# Side-chain edits in a minibinder against UPF0251 protein BTN85_0392

The site on the archaeal UPF0251 protein BTN85_0392 posed a problem of mixed chemistry. Its helices, strands and loops placed hydrophobic side chains among charged groups and backbone amides, which are costly to strip of water unless they gain a polar partner. All structures and binding outcomes described here were computed by a predictive model, and none was measured.

Target sequence: MGKRKRKRGRPRCPRKVKDLPEADVFKPRGIPARELERTKLNIEELEAVRLTDIEDMTQNEAANEMGISRKSFWNDLKKARRKIAEALVQGKAIEIRGGNYSIEKDKKEENKEN

Starting binder sequence: SRREALLGRVAAGVAAFWAGEVSRRLIRRVERDLEEFKKEPRTPENEFLIAFAESILERLRAKQ

Folding the sequences together gives this model.
């Protein structure tokens, strides 16, 4: 359902996830990641921040870009902002992991679900 | 506050780095907010945020 491309032209495409490692960690230099508690940030949550704070989209525009309701977008954005602030205030690493996204090289995942 | 400004800028930096859409404007904003925050006392909590912001800044610069 939500995997179908229905637009002509070039709508938002999750092409960045093609080269994104399955997990990435942001932390201060000089402290090993295993010594820090981690705040896990879903890809959708991070995308919400990107569309709002980098692309300067309104919440309606960003929700349309992601193909979700405005309420869902606001929830993702609110969670992302809280998680990031919590990590920075409480001294945790930020781990980018999981979430609902598609990767071009997921042929193995597709077969497993069959 | 200086802390809140730097926190917001770091969050934007993480998002920009992940998206591969790093701009010189973003980098300059991170630099300025970091420099302002360094005027605060060097407590362990402040050192953590400074080190975090410096790490993000290094990654953003490498992407440019």
């Amino acid at each position: 359902m939500g995997k179908r491309k229905r637009k002509r032209g070039r709508p938002r495409c999750p092409r960045k996830v093609k080269d994104l490692p399955e997990a990435d960690v942001f932390k201060p230099r000089g402290i090993p990641a295993r010594e820090l508690e981690r705040t896990k940030l879903n890809i959708e949550e991070l995308e919400a921040v990107r569309l709002t704070d980098i692309e300067d989209m309104t919440q309606n525009e960003a929700a349309n870009e992601m193909g979700i309701s405005r309420k869902s977008f606001w929830n993702d954005l609110k969670k992302a902002r809280r998680k990031i602030a919590e990590a920075l205030v409480q001294g945790k690493a930020i781990e980018i992991r999981g979430g609902n996204y598609s990767i071009e090289k997921d042929k193995k995942e597709e077969n497993k679900e069959n | 506050s200086r802390r809140e400004a730097l926190l917001g800028r770091v969050a934007a930096g993480v998002a920009a780095f992940w998206a591969g859409e790093v701009s010189r404007r973003l980098i300059r904003r991170v630099e300025r907010d970091l420099e302002e925050f360094k005027k605060e006392p060097r407590t362990p909590e402040n050192e953590f945020l400074i080190a975090f912001a410096e790490s993000i800044l290094e990654r953003l610069r490498a992407k440019q």

The starting design, a three-helix minibinder of 64 residues, could not be placed reliably on the target. Each round compared a variant with the incumbent, the best design so far. Edited positions always refer to the binder.

## Round 1: A to I at position 15, R to H at position 59

Neither A15, in helix 1, nor R59, in helix 3, had assignable contacts before these edits. Predicted binding was reduced, and the starting design remained the incumbent. The variant also lacked a reliable placement, so contacts offered no explanation.

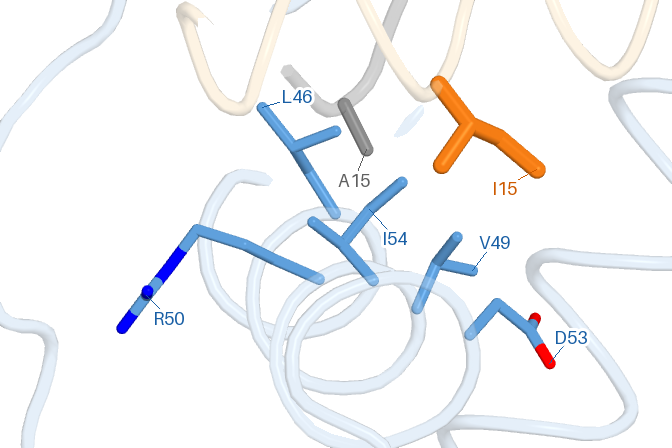
A to I at position 15, with the old side chain gray, the new one orange, and target residues including L46, R50 and I54 blue. Throughout, dashed lines are the polar contacts of just the one model drawn; the text goes by what most predictions agree on, which may be fewer bonds.

## Round 2: R to L at position 3, F to L at position 17

Leucine replaced two helix 1 residues, R3 and F17, whose partners were likewise undefined. The pair was predicted to strengthen binding greatly and was carried forward. The binder now adopted a defined pose, with its L17 against target F26, while its L3 made no lasting contact. An indirect effect of L3 on the helix was possible, but neither edit was tested alone.

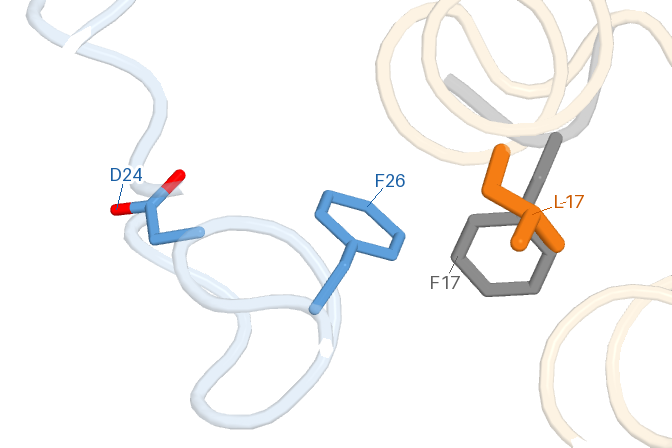
F to L at position 17, beside target D24 and F26.

## Round 3: A to W at position 15, S to E at position 55

Binder A15 had rested on target L46 and R50, while S55, in helix 3, touched target P28 and hydrogen-bonded to the K27 backbone. Predicted binding was sharply reduced, and both edits were dropped. No dependable pose remained. Tryptophan may have been too large, or glutamate unable to reproduce the serine's short hydrogen bond.

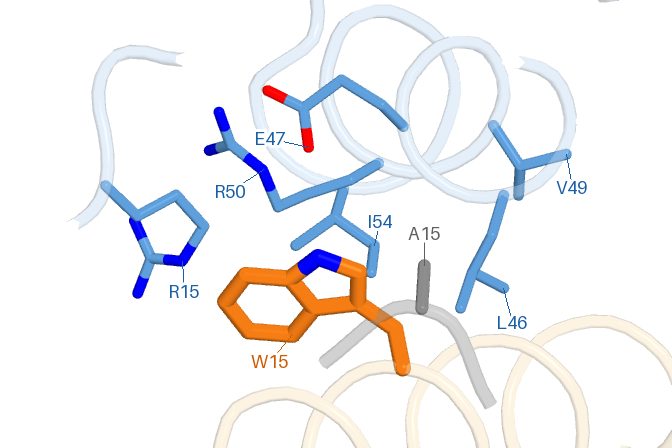
A to W at position 15, near target L46, V49, R50 and I54.

## Round 4: A to D at position 15, E to Q at position 21

These edits altered the alanine against target L46 and R50, and a loop glutamate that formed a salt bridge with target R50 near the like-charged target E55. They were predicted to weaken binding greatly and were discarded. The variant could not be placed with confidence, plausibly because aspartate brought charge into a packed site while glutamine gave up the salt bridge.

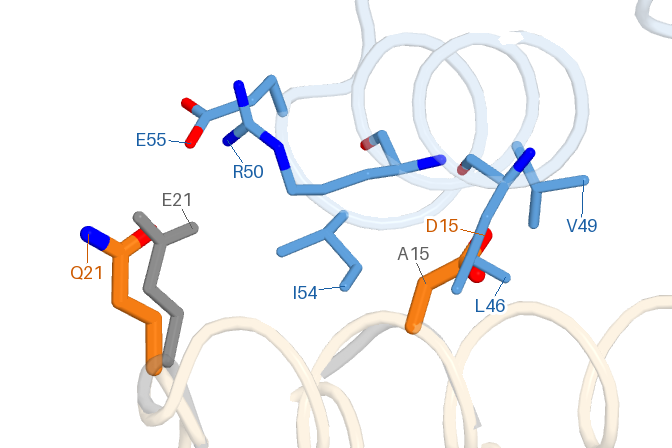
A to D at position 15 and E to Q at position 21, overlaid on the incumbent's pose near target L46, R50 and E55.

## Round 5: V to I at position 14, W to Q at position 18

In helix 1, V14 had contacted target F26 and L46, and W18 had contacted target I43 and L46. Predicted binding was improved, making this variant the incumbent. Both new residues kept those partners, and Q18 also reached target I96; binder F48 exchanged target L88 for K92. Isoleucine's extra carbon may have filled space better, or glutamine may have fitted more easily than a rigid indole.

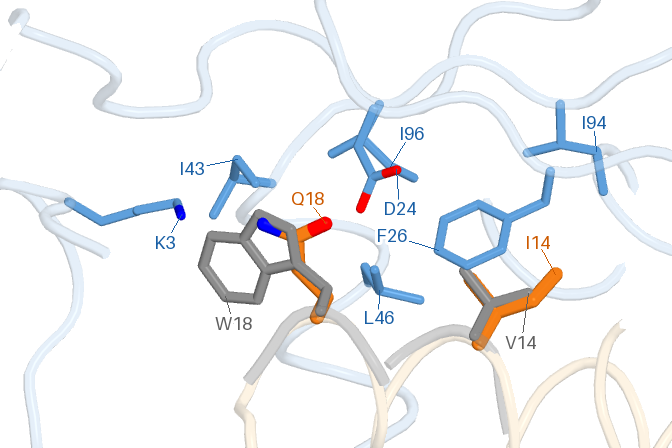
V to I at position 14 and W to Q at position 18, among target F26, I43, L46 and I96.

## Round 6: A to P at position 15, E to K at position 21

The outgoing alanine lay against target L46 and R50, and the glutamate paired with that same arginine. Predicted binding was greatly reduced, so the incumbent stood. Proline added target I54, lysine found no stable partner, and binder Q18 shifted from target I96 to P21. Proline probably strained helix 1, while the charge reversal removed the attraction to target R50.

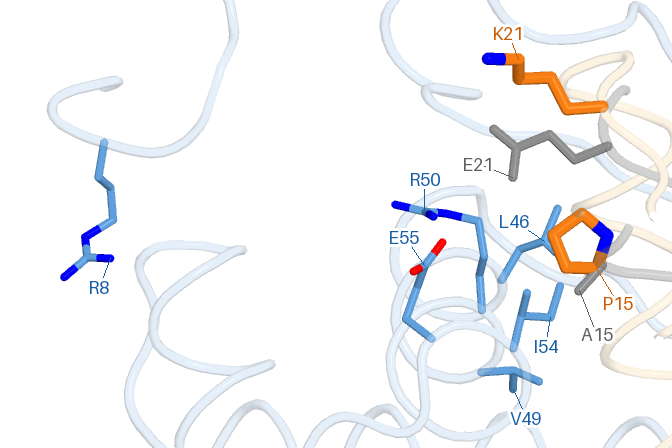
A to P at position 15 and E to K at position 21, with target L46, R50, I54 and E55.

## Round 7: I to V at position 14, F to R at position 48

Binder I14 had touched target F26 and L46, while F48, in helix 3, nestled among target P28, I31, G91 and K92. The edits were predicted to weaken binding severely and were not kept. The pose became uncertain. Because valine had supported a defined pose earlier, the likelier cause was a charged arginine in the ring's largely nonpolar site.

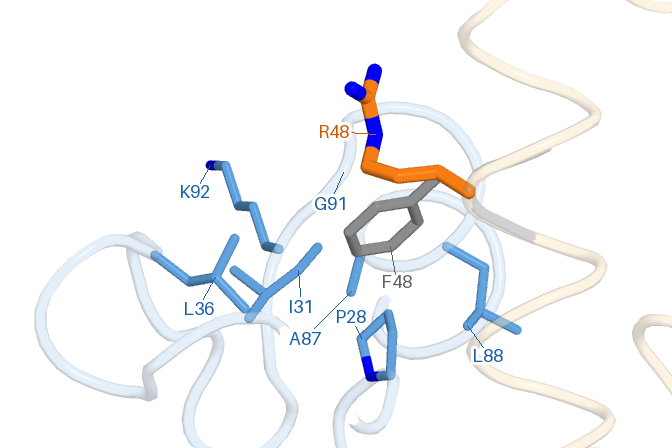
F to R at position 48, superimposed on the incumbent's pose near target P28, I31, G91 and K92.

## Round 8: F to D at position 48, F to W at position 52

Binder F48 had met target P28, I31, G91 and K92, and binder F52 had met target F26, K27, P28, L88 and I94. Replacing both greatly reduced predicted binding, and the phenylalanines were retained. The variant had no reliable binding mode. Burial of aspartate, crowding by tryptophan, or both could have been responsible.

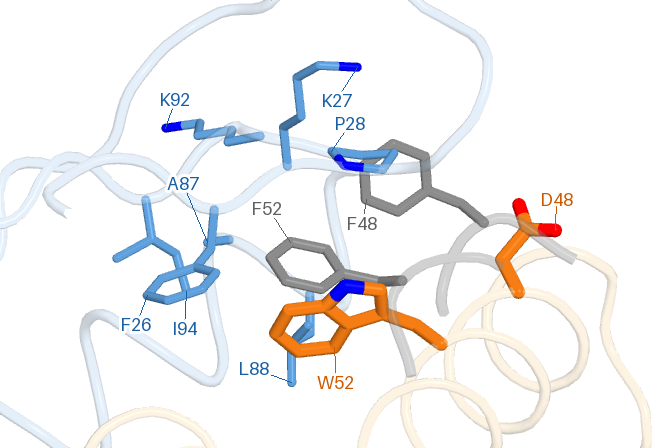
F to D at position 48 and F to W at position 52, with target F26, P28, L88 and I94.

## Round 9: A to F at position 15, E to L at position 45

Binder A15 sat against target L46 and R50, whereas E45, in helix 3, only grazed target V89. Predicted binding was much reduced, leaving the incumbent in place. No trustworthy pose emerged. Given the glutamate's marginal contact, excess bulk at position 15 seemed the stronger explanation.

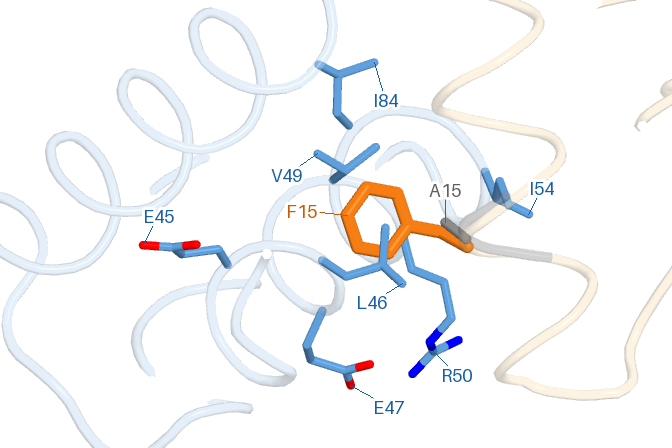
A to F at position 15, laid onto the incumbent's pose beside target L46, V49, R50 and I54.

## Round 10: L to F at position 7, A to G at position 12

Along helix 1, L7 had covered target A85 and L88, and A12 had touched target I54. This pair was predicted to weaken binding greatly and was set aside. Phenylalanine kept the same partners, but glycine scarcely reached I54, and binder A51 and E54 gained polar bonds to target R29. Glycine's lost packing and poor helix propensity, or the larger ring, may have outweighed those gains.

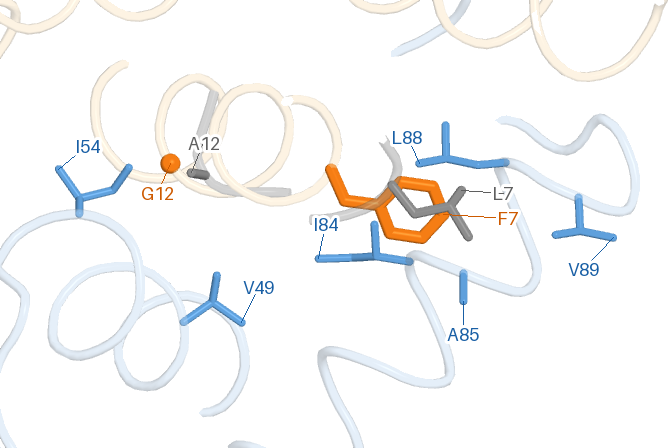
L to F at position 7 and A to G at position 12, with target I54, A85 and L88.

## Round 11: Q to F at position 18, D to T at position 33

Binder Q18 had contacted target I43, L46 and I96; D33, in helix 2, had no consistent target partner. Predicted binding was strongly reduced, and neither edit was kept. The ring additionally reached target L20, P21 and D24, but binder F48 lost target K92 and binder A51 lost target P28. Accommodating the ring may have unseated helix 3.

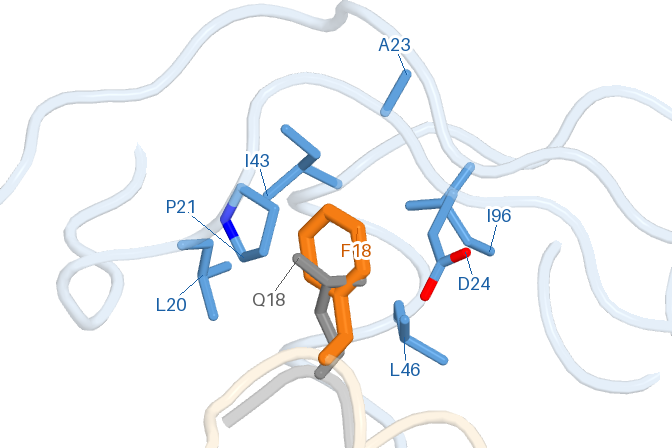
Q to F at position 18, among target L20, P21, D24, I43, L46 and I96.

## Round 12: A to L at position 11, I to Y at position 14

Both edits enlarged helix 1 residues: A11, which faced target I84, and I14, which faced target F26 and L46. Together they were predicted to weaken binding greatly, and the incumbent was retained. The binder no longer settled into a clear pose, suggesting too little room for one or both side chains.

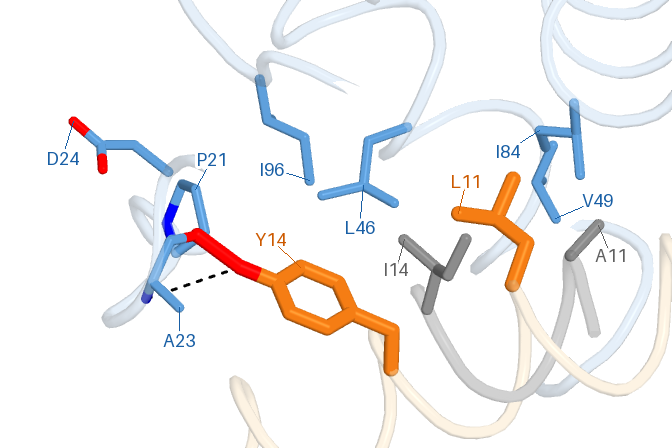
A to L at position 11 and I to Y at position 14, near target L46, V49 and I84.

## Round 13: Q to F at position 18, R to E at position 59

The glutamine had touched target I43, L46 and I96, while the arginine formed a salt bridge with target D24 and leaned on F26. Predicted binding was reduced, and the edits were dropped. Phenylalanine added target L20 and D24, glutamate merely brushed F26, and binder S55 moved its hydrogen bond from the backbone of target K27 to that of R29. The lost salt bridge or the ring may have contributed, though contacts did not explain why the penalty was milder than in round 11.

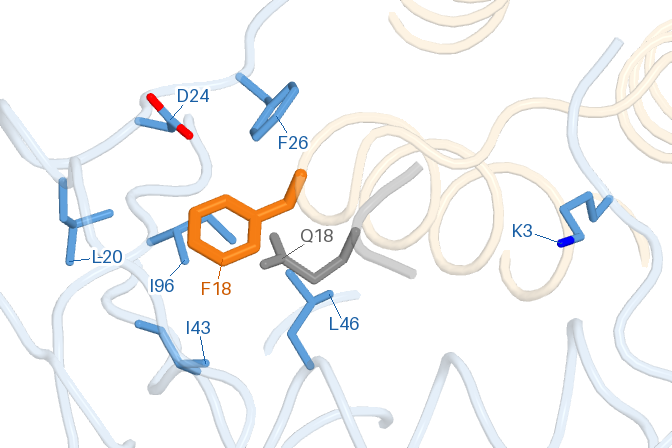
Q to F at position 18, with target L20, D24, I43, L46 and I96.

## Round 14: V to I at position 10, S to Y at position 55

Binder V10 had lain on target L88, and binder S55 had hydrogen-bonded to the target K27 backbone. A large reduction in predicted binding followed, so both were retained. Isoleucine still met L88, while tyrosine pressed against target F26 and K27 without the hydrogen bond. Its ring probably substituted poorly for a compact hydroxyl beside the backbone.

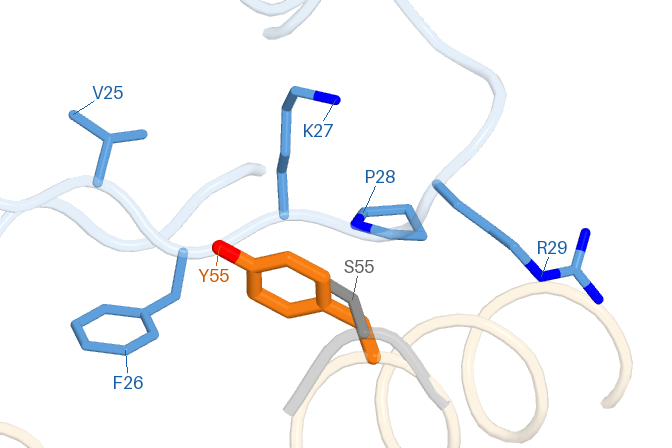
S to Y at position 55, alongside target F26, K27 and P28.

## Round 15: L to F at position 17, E to D at position 58

Binder L17, which touched target F26, reverted to phenylalanine, and binder E58, salt-bridged to target R29, was shortened. These edits were predicted to strengthen binding and were carried forward. Both contacts persisted. Binder A16 and E21 gained packing against target I54 and R50, respectively, and binder A51 formed a backbone hydrogen bond with target R29. Aromatic packing or the shorter acid may have seated the binder more closely. The result also cautioned against crediting round 2 to the removal of F17.

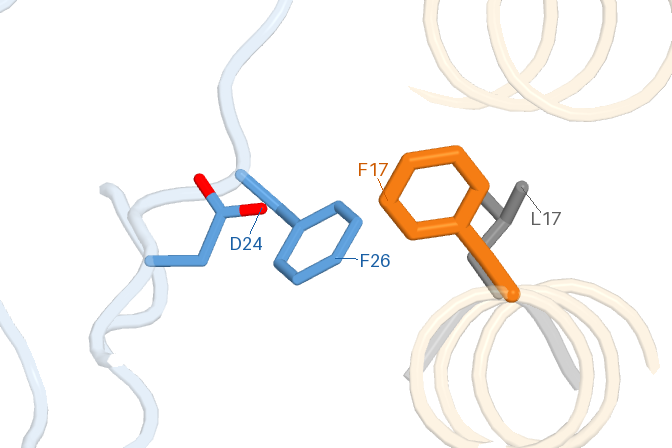
L to F at position 17, beside target D24 and F26.

## Round 16: E to N at position 45, R to P at position 59

Binder E45 had skimmed target V89, while binder R59 engaged target D24, F26 and the V25 backbone. Predicted binding was greatly reduced, and the incumbent stood. Asparagine kept the faint contact, but proline held none. Binder A51 and E54 lost their bonds to target R29, although binder S55 gained one. Beyond removing arginine's interactions, proline likely distorted helix 3.

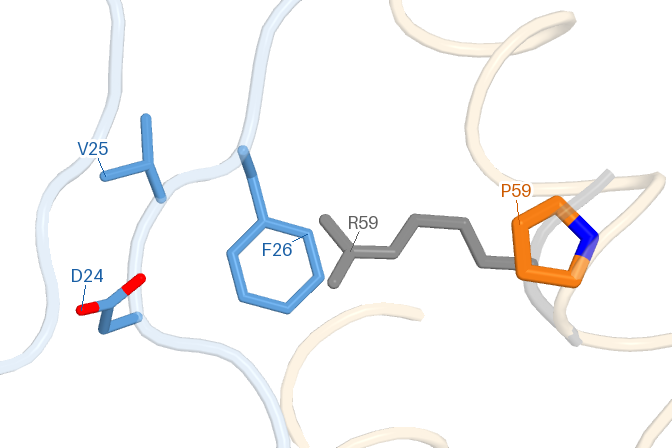
R to P at position 59, near target D24, V25 and F26.

## The resulting design and the target's preferences

The round 15 variant ranked best overall, with predicted binding greatly improved over the start. Its net edits were R to L at position 3, V to I at position 14, W to Q at position 18 and E to D at position 58.

Final binder sequence: SRLEALLGRVAAGIAAFQAGEVSRRLIRRVERDLEEFKKEPRTPENEFLIAFAESILDRLRAKQ

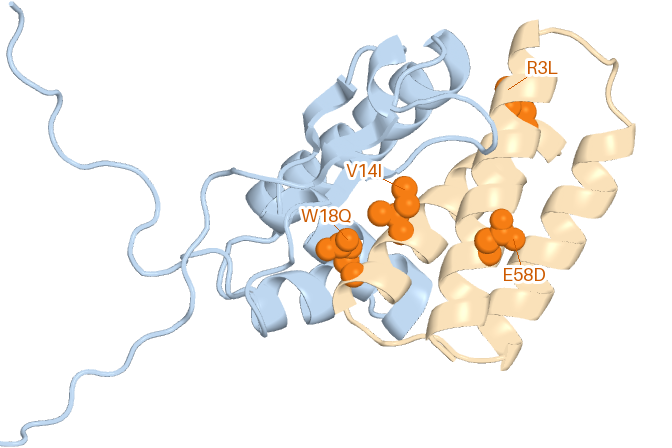
The final complex, with the target pale blue, the binder pale orange and side chains differing from the start as orange spheres.

The predictions favored a hydrophobic center, with binder L7, V10 and L49 against target L88, binder I14, F17 and I56 around target F26, and phenylalanines at positions 48 and 52 spanning target P28 and L88. Alanine suited positions 11, 12 and 15, facing the target's helices. At position 18 they favored glutamine, which in the final model hydrogen-bonded to target D24, over aromatic rings.

Around this center, the predictions favored matched polar groups: an acid at position 21 for target R50, acids at 54 and 58 for target R29, arginine at 59 for target D24, and serine at 55 for the target K27 backbone. They disfavored bulk at positions 11, 15 and 55, charge at 15 and 48, reversed salt bridges, and proline or glycine within the contacting helices. Because edits came in pairs, each single-position preference remained an inference.